Interviewer: The target is a MarR family protein from Amnibacterium: MAGELTSGEASTWRLIQRLSDLATGVVEHQIRSAADLSAAEFDVLRCLVEAPERQLRQNELAALLGWDKSRLSHQLTRMQHRELIDRQKSGRVHAVAVTRMGRQKFELADNAHVAAVRSLLLEHLSDAEREALERTAAETAAPAAAQPAPAAQPSPARILRARIS

The starting minibinder is: SRLRRELEEFFRELVRAYREETGDDRDFDFDFDPEEFIRALLKSDNPALKFFARVFKRFKRILDND

Here is the predicted structure of the unmutated complex.
Amino acid sequence: MAGELTSGEASTWRLIQRLSDLATGVVEHQIRSAADLSAAEFDVLRCLVEAPERQLRQNELAALLGWDKSRLSHQLTRMQHRELIDRQKSGRVHAVAVTRMGRQKFELADNAHVAAVRSLLLEHLSDAEREALERTAAETAAPAAAQPAPAAQPSPARILRARIS
Amino acid sequence: SRLRRELEEFFRELVRAYREETGDDRDFDFDFDPEEFIRALLKSDNPALKFFARVFKRFKRILDND
């Protein structure tokens, strides 16, 4: 019993995994359709637009995204070629800033992202189902916070929430 | 497309779950039988399968409108 999932538990788990993949695909599709941005481009632009002065040091941006330096460097080179961002060196600091075009494309993508998320939540779930999911998610996160943890690392979600107000 | 691939995988898992729940071993085709399958799921006594059927129906509509 405790060593294996029941058939029903296994099926539910697999469907949850498929649903997560499906929701991600819909959001990425809508972002690309609205703004011709990849998910990676959207995430970079979001970090920059939400930052003070709409720019970040490159190492700060890598930390927010959870990317290694090589991955970020290649991504920024492609985005600079697309005129979405600018890079500049000031002394020892490498800064990345969003351009006007980058801001405009981000706004299109963000509107599509919000609309897609609302469509996934509002049109598929009852109010009771949404409230149950929100309660379960809060309960799951709360027990994890009570455990001894490895060294804390900032996450994009935590940083973004602090900025919203 | 990624969206179609993910929806086909979701459909496959949902058919598997339906077969295990009901014993009905019909083959449902993603392109030809989705409405018949959705109707079969909505008749199920299993609330989780009904929920997933509603989710599949909406996402299939999104795919078909694209």

Designer: Every structure and binding effect discussed here is computed, not measured.

Interviewer: The first round changes binder Arg2 to Tyr in helix 1 and Phe52 to Val in helix 3. Arg2 forms a salt bridge with target Glu28, and Phe52 rests against target Leu15. Does the pair loosen the binder's hold?

Designer: Yes, the predicted hold is reduced, so the starting design stays the current lead. Neither new side chain can be placed reliably. Losing the salt bridge or the aromatic bulk could be responsible.

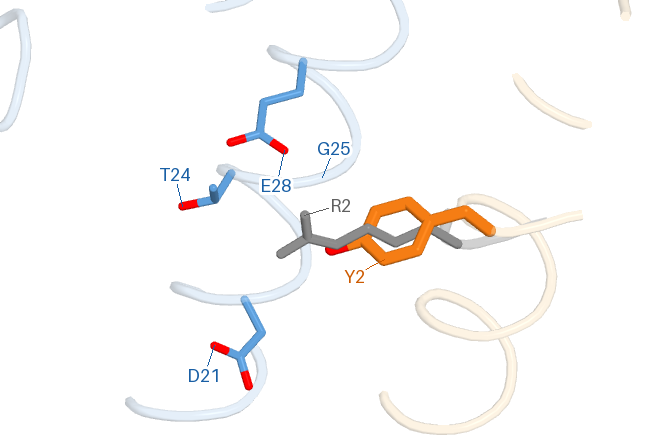
Binder Arg2 to Tyr near target Asp21, Thr24, Gly25 and Glu28, with the old side chain gray, the new one orange and target residues blue. Throughout, dashed lines are the polar contacts of just the one model drawn; only those that persist from model to model count as bonds in the text.

Interviewer: Binder Glu9, in helix 1, grazes target Arg18. Assess whether Glu9 to His damages binding.

Designer: It doesn't; predicted binding is about the same, and Glu9 stays. The histidine lies against target Arg18, but that contact appears to add little.

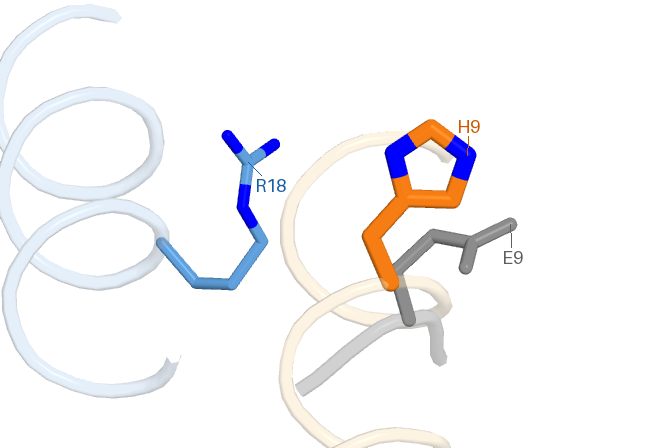
Binder Glu9 to His beside target Arg18.

Interviewer: Explain what binder Phe52 to Met does, replacing the ring that meets target Leu15.

Designer: It leaves predicted binding essentially unchanged and is not kept. The methionine's position is uncertain, though a long, flexible hydrophobic chain may be able to stand in for the ring.

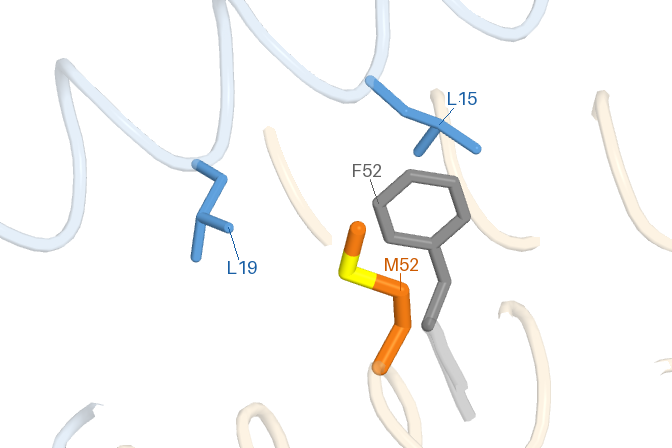
Binder Phe52 to Met near target Leu15 and Leu19.

Interviewer: Does binder Glu9 to Gln, at that glancing contact with target Arg18, make a weaker binder?

Designer: Not weaker, just roughly equivalent in the prediction, so the current lead stands. The glutamine has no dependable placement. With histidine also tolerated, the negative charge here seems dispensable.

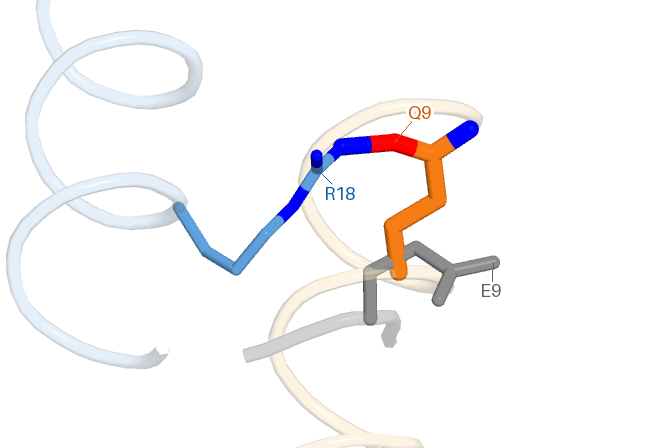
Binder Glu9 to Gln beside target Arg18.

Interviewer: This round pairs binder Leu14 to Lys, in helix 1, with Phe52 to Leu. Both original residues touch target Leu15. Is the hold reduced?

Designer: Yes, the modelled hold weakens, and both mutations are dropped. The new geometry is unclear. A charge beside target Leu15 is plausibly costly, but the smaller side chain at binder position 52 could also contribute.

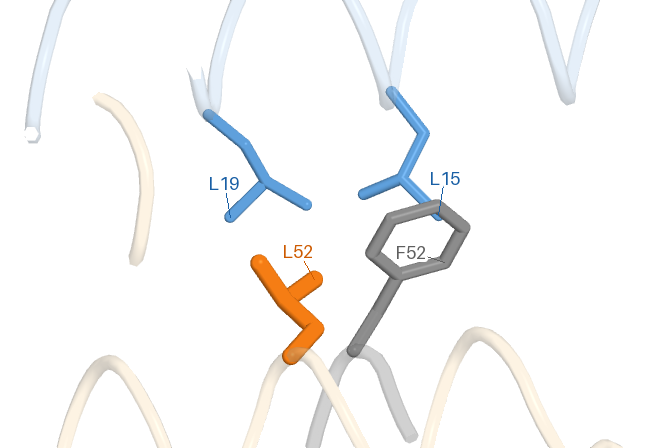
Binder Phe52 to Leu near target Leu15 and Leu19.

Interviewer: Binder Glu20, in helix 1, hydrogen-bonds to target Ser7. Does Glu20 to Tyr damage binding?

Designer: It doesn't; computed binding is about level, and Glu20 remains. Where the tyrosine sits is unresolved, but the result suggests that the original hydrogen bond matters little.

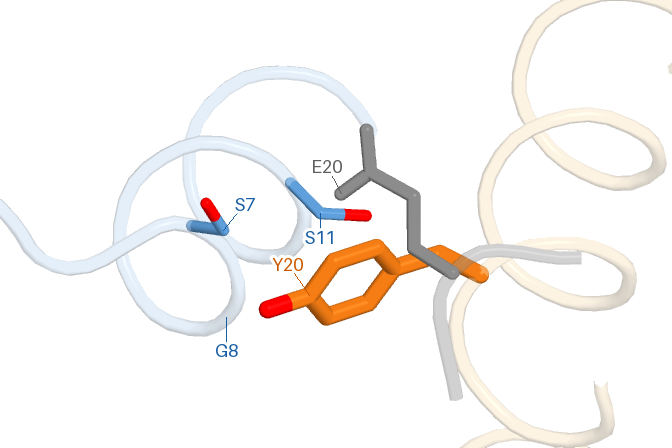
Binder Glu20 to Tyr near target Ser7, Gly8 and Ser11.

Interviewer: Binder Ile62, in helix 3, only brushes target Gln30. Explain what Ile62 to Phe does.

Designer: It enhances predicted binding and enters the current lead. The ring reaches target His29 and Leu120, while binder Arg16 gains contact with target Arg14. The larger side chain probably covers surface that isoleucine leaves open.

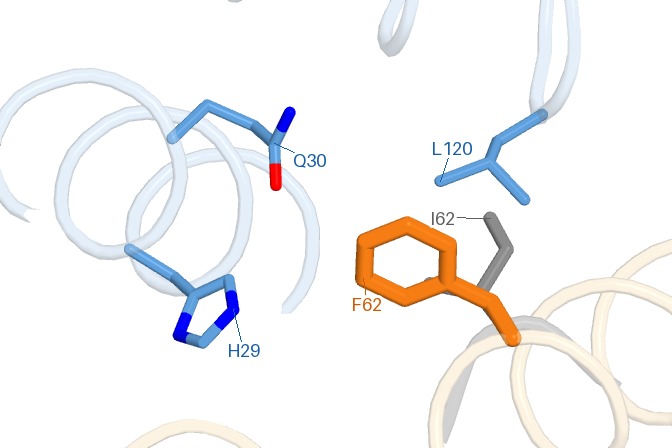
Binder Ile62 to Phe near target His29, Gln30 and Leu120.

Interviewer: In the same helix, binder Phe59 nestles among target Leu22, Val26, Leu120 and Leu121. Does Phe59 to Asn make the binder weaker?

Designer: Not weaker, about equivalent as modelled, and Phe59 is retained. Asparagine keeps contact with target Val26 and Leu120. Binder Phe62 shifts from target His29 and Leu120 to Val26, binder Arg58 gains a salt bridge with target Glu123, and binder Arg2 meets target Thr24. These adjustments may offset the missing ring.

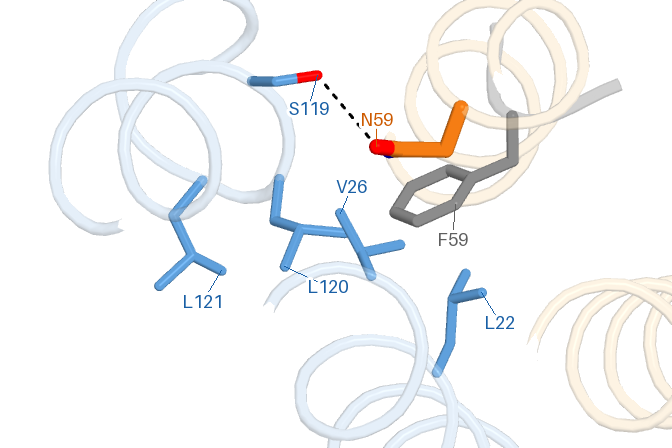
Binder Phe59 to Asn near target Leu22, Val26, Leu120 and Leu121.

Interviewer: Binder Leu3, early in helix 1, leans on target Val26. Does Leu3 to Tyr reduce the hold?

Designer: Yes, the predicted hold is reduced, and the mutation is discarded. Tyrosine only skims target Leu22 and Val26, and binder Arg16 loses its packing against target Arg14. The ring may be too bulky to settle here.

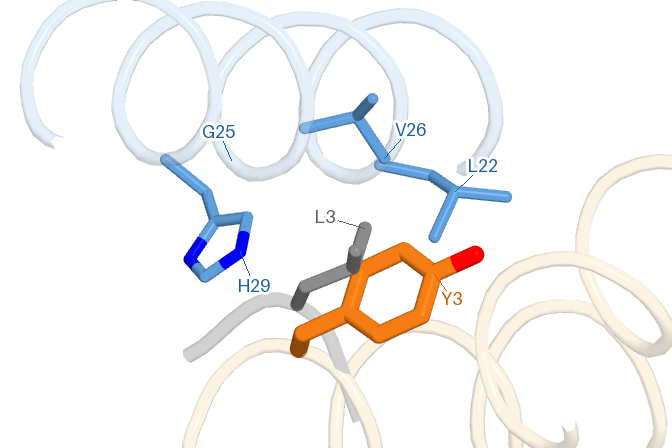
Binder Leu3 to Tyr near target Leu22, Gly25, Val26 and His29.

Interviewer: Next come binder Glu13 to Trp and Arg54 to Ser. Glu13, in helix 1, touches target Arg14, Leu15 and Arg18, forming a salt bridge with Arg14. Arg54, in helix 3, pairs with target Glu129. Assess whether these mutations damage binding.

Designer: They do; predicted binding suffers greatly, and neither is kept. The replacements cannot be positioned with confidence. Removing salt bridges from both helices is a plausible cause, as is crowding by tryptophan, but their effects cannot be separated.

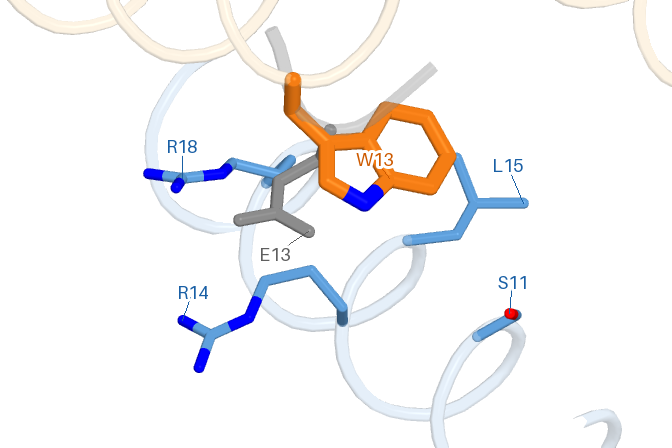
Binder Glu13 to Trp near target Ser11, Arg14, Leu15 and Arg18.

Interviewer: Binder Phe52 contacts target Leu15, and binder Phe62 contacts target His29 and Leu120. What do Phe52 to Val and Phe62 to Val do together?

Designer: They severely impair computed binding, so both rings stay. No reliable arrangement emerges for the valines. Valine is short and less favorable in a helix, so it probably struggles to replace the lost packing, though neither position can be blamed alone.

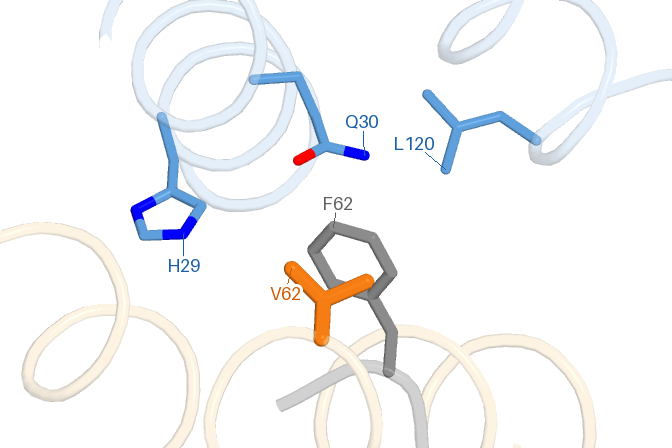
Binder Phe62 to Val near target His29, Gln30 and Leu120.

Interviewer: Back at binder Leu3, against target Val26, does Leu3 to Asn give a weaker binder?

Designer: Not weaker; it is predicted to be stronger, in fact, and becomes the current lead. Asparagine touches target Gly25 and Val26 and hydrogen-bonds to the Gly25 backbone. Binder Val55 and Phe59 gain contact with target Leu19, and Phe59 also with target Ala23, while some packing against target Arg14, Asp21 and His29 is lost. Glycine leaves its backbone accessible, which may suit a compact polar side chain better than leucine or tyrosine.

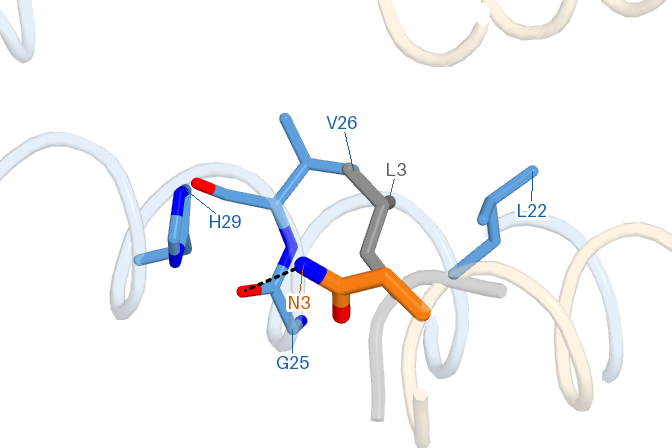
Binder Leu3 to Asn near target Leu22, Gly25, Val26 and His29.

Interviewer: This round combines binder Phe37 to Leu and Arg58 to Val. Phe37, in helix 2, makes no consistent target contact, while Arg58, in helix 3, lies against target His124. Does the hold loosen?

Designer: No, the predicted hold becomes firmer, and both join the current lead. Val58 touches target Leu120 as well as His124, while Leu37 still has no lasting contact. Binder Arg16 regains target Arg14, though hydrogen bonds from binder Glu20 to target Ser11 and binder Asp66 to target His29 disappear. Valine may extend the hydrophobic face, but an indirect contribution from Leu37 is also possible.

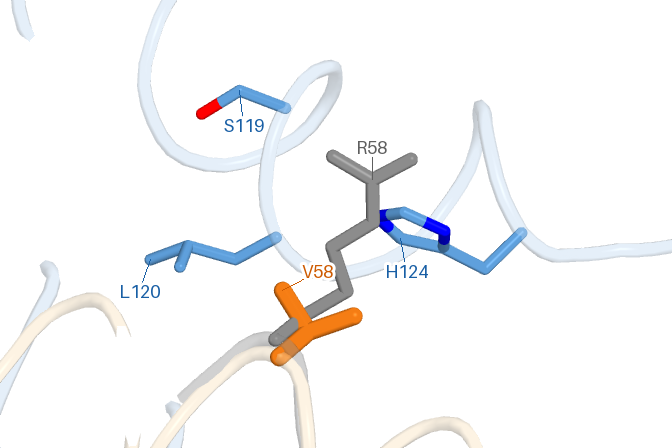
Binder Arg58 to Val near target Ser119, Leu120 and His124.

Interviewer: Binder Glu6, in helix 1, forms a salt bridge with target Arg18, touches target Leu22 and sits near the negative charge of target Asp21. Assess whether Glu6 to Arg damages binding.

Designer: It doesn't; modelled binding improves, and the current lead takes Arg6. It lies against target Asp21 and Leu22 and forms a salt bridge with Asp21. Turning repulsion into attraction probably outweighs giving up the old salt bridge, even though binder Glu9 now sits close to that aspartate.

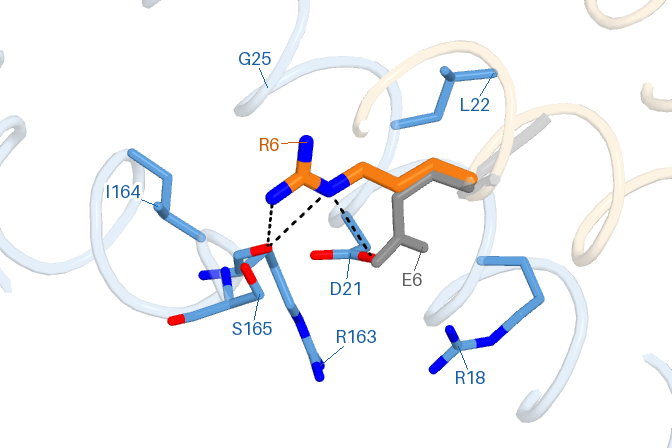
Binder Glu6 to Arg near target Arg18, Asp21, Leu22 and Gly25.

Interviewer: Next door, binder Leu7 also touches target Leu22. Explain what Leu7 to Tyr does.

Designer: It sharply impairs predicted binding, so Leu7 stays. Tyrosine still meets target Leu22, but binder Asn3 loses target Val26 and binder Phe59 loses target Leu121. Binder Arg6 gains target Gly25, and binder Asp66 gains target His29. The larger ring may disturb neighboring packing, although these shifts don't fully explain so large a drop.

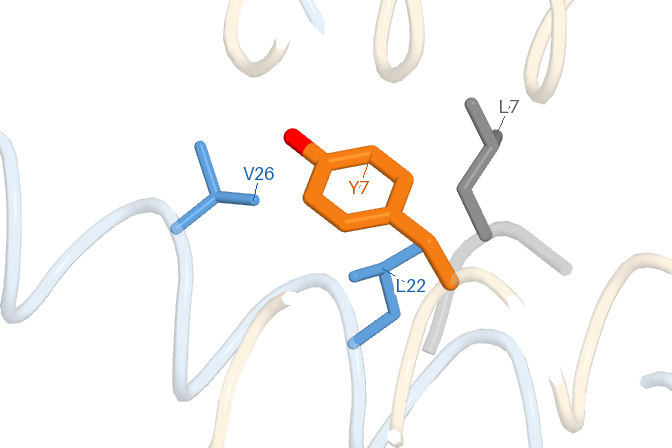
Binder Leu7 to Tyr near target Leu22 and Val26.

Interviewer: Binder Phe32, in a loop, and Ala40, in helix 2, have no persistent contact with the target. Do Phe32 to Glu and Ala40 to Glu make a weaker binder?

Designer: Not weaker, just about equivalent by prediction, and neither is adopted. The glutamates don't engage the target consistently either, which likely explains the indifference.

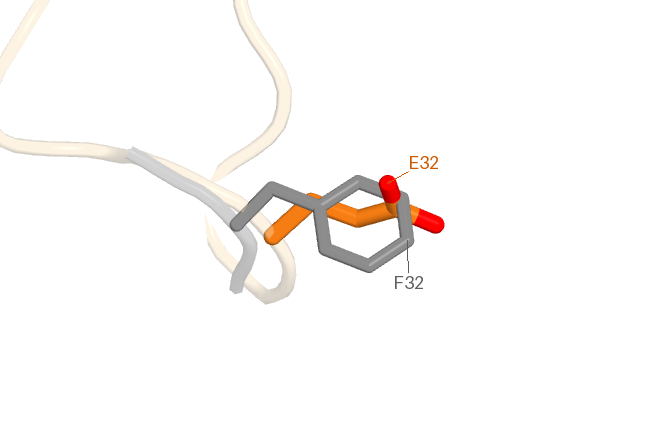
Binder Phe32 to Glu, with no target residue close enough to be drawn.

Interviewer: Which design comes out best overall?

Designer: The one carrying Leu3 to Asn, Glu6 to Arg, Phe37 to Leu, Arg58 to Val and Ile62 to Phe. It is predicted to bind far better than the start, and its interface is modelled with confidence.

Its sequence is: SRNRRRLEEFFRELVRAYREETGDDRDFDFDFDPEELIRALLKSDNPALKFFARVFKVFKRFLDND

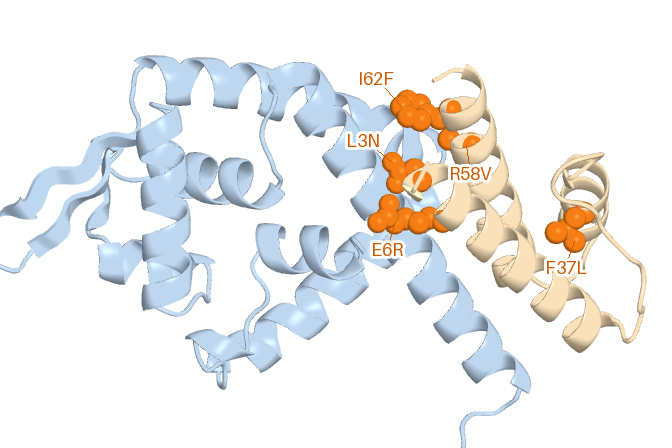
The final complex, with the target pale blue, the binder pale orange and side chains that differ from the start as orange spheres.

Interviewer: What does this target want from a binder?

Designer: The predictions favor a hydrophobic face built from helices 1 and 3. Binder Leu7, Phe10, Leu14, Phe52 and Val55 cover the target's strip of Leu15, Leu19 and Leu22. Binder Phe59 spans from that strip to target Val26, Leu120 and Leu121, while binder Phe62 ends up against target Val26, Gln30 and Leu120. On the binder, the preferences are phenylalanine at 62, leucine at 7 and a large hydrophobic residue at 52. Valine at 58 is supported only together with Leu37, and position 59 tolerates asparagine despite the ring's broad contact.

Around that face, the predictions favor matched polar groups: a small hydrogen-bonding residue at binder position 3 for the backbone of target Gly25, and a positive charge at 6 for target Asp21. The salt bridges from binder Glu13 to target Arg14 and binder Arg54 to target Glu129 look worth preserving, though they are only tested together. The mutations tried at binder positions 9, 20, 32 and 40 make little difference. The predictions argue against tyrosine at 3 or 7 and, on the less direct evidence of paired mutations, against lysine at 14 or valine at 52 and 62.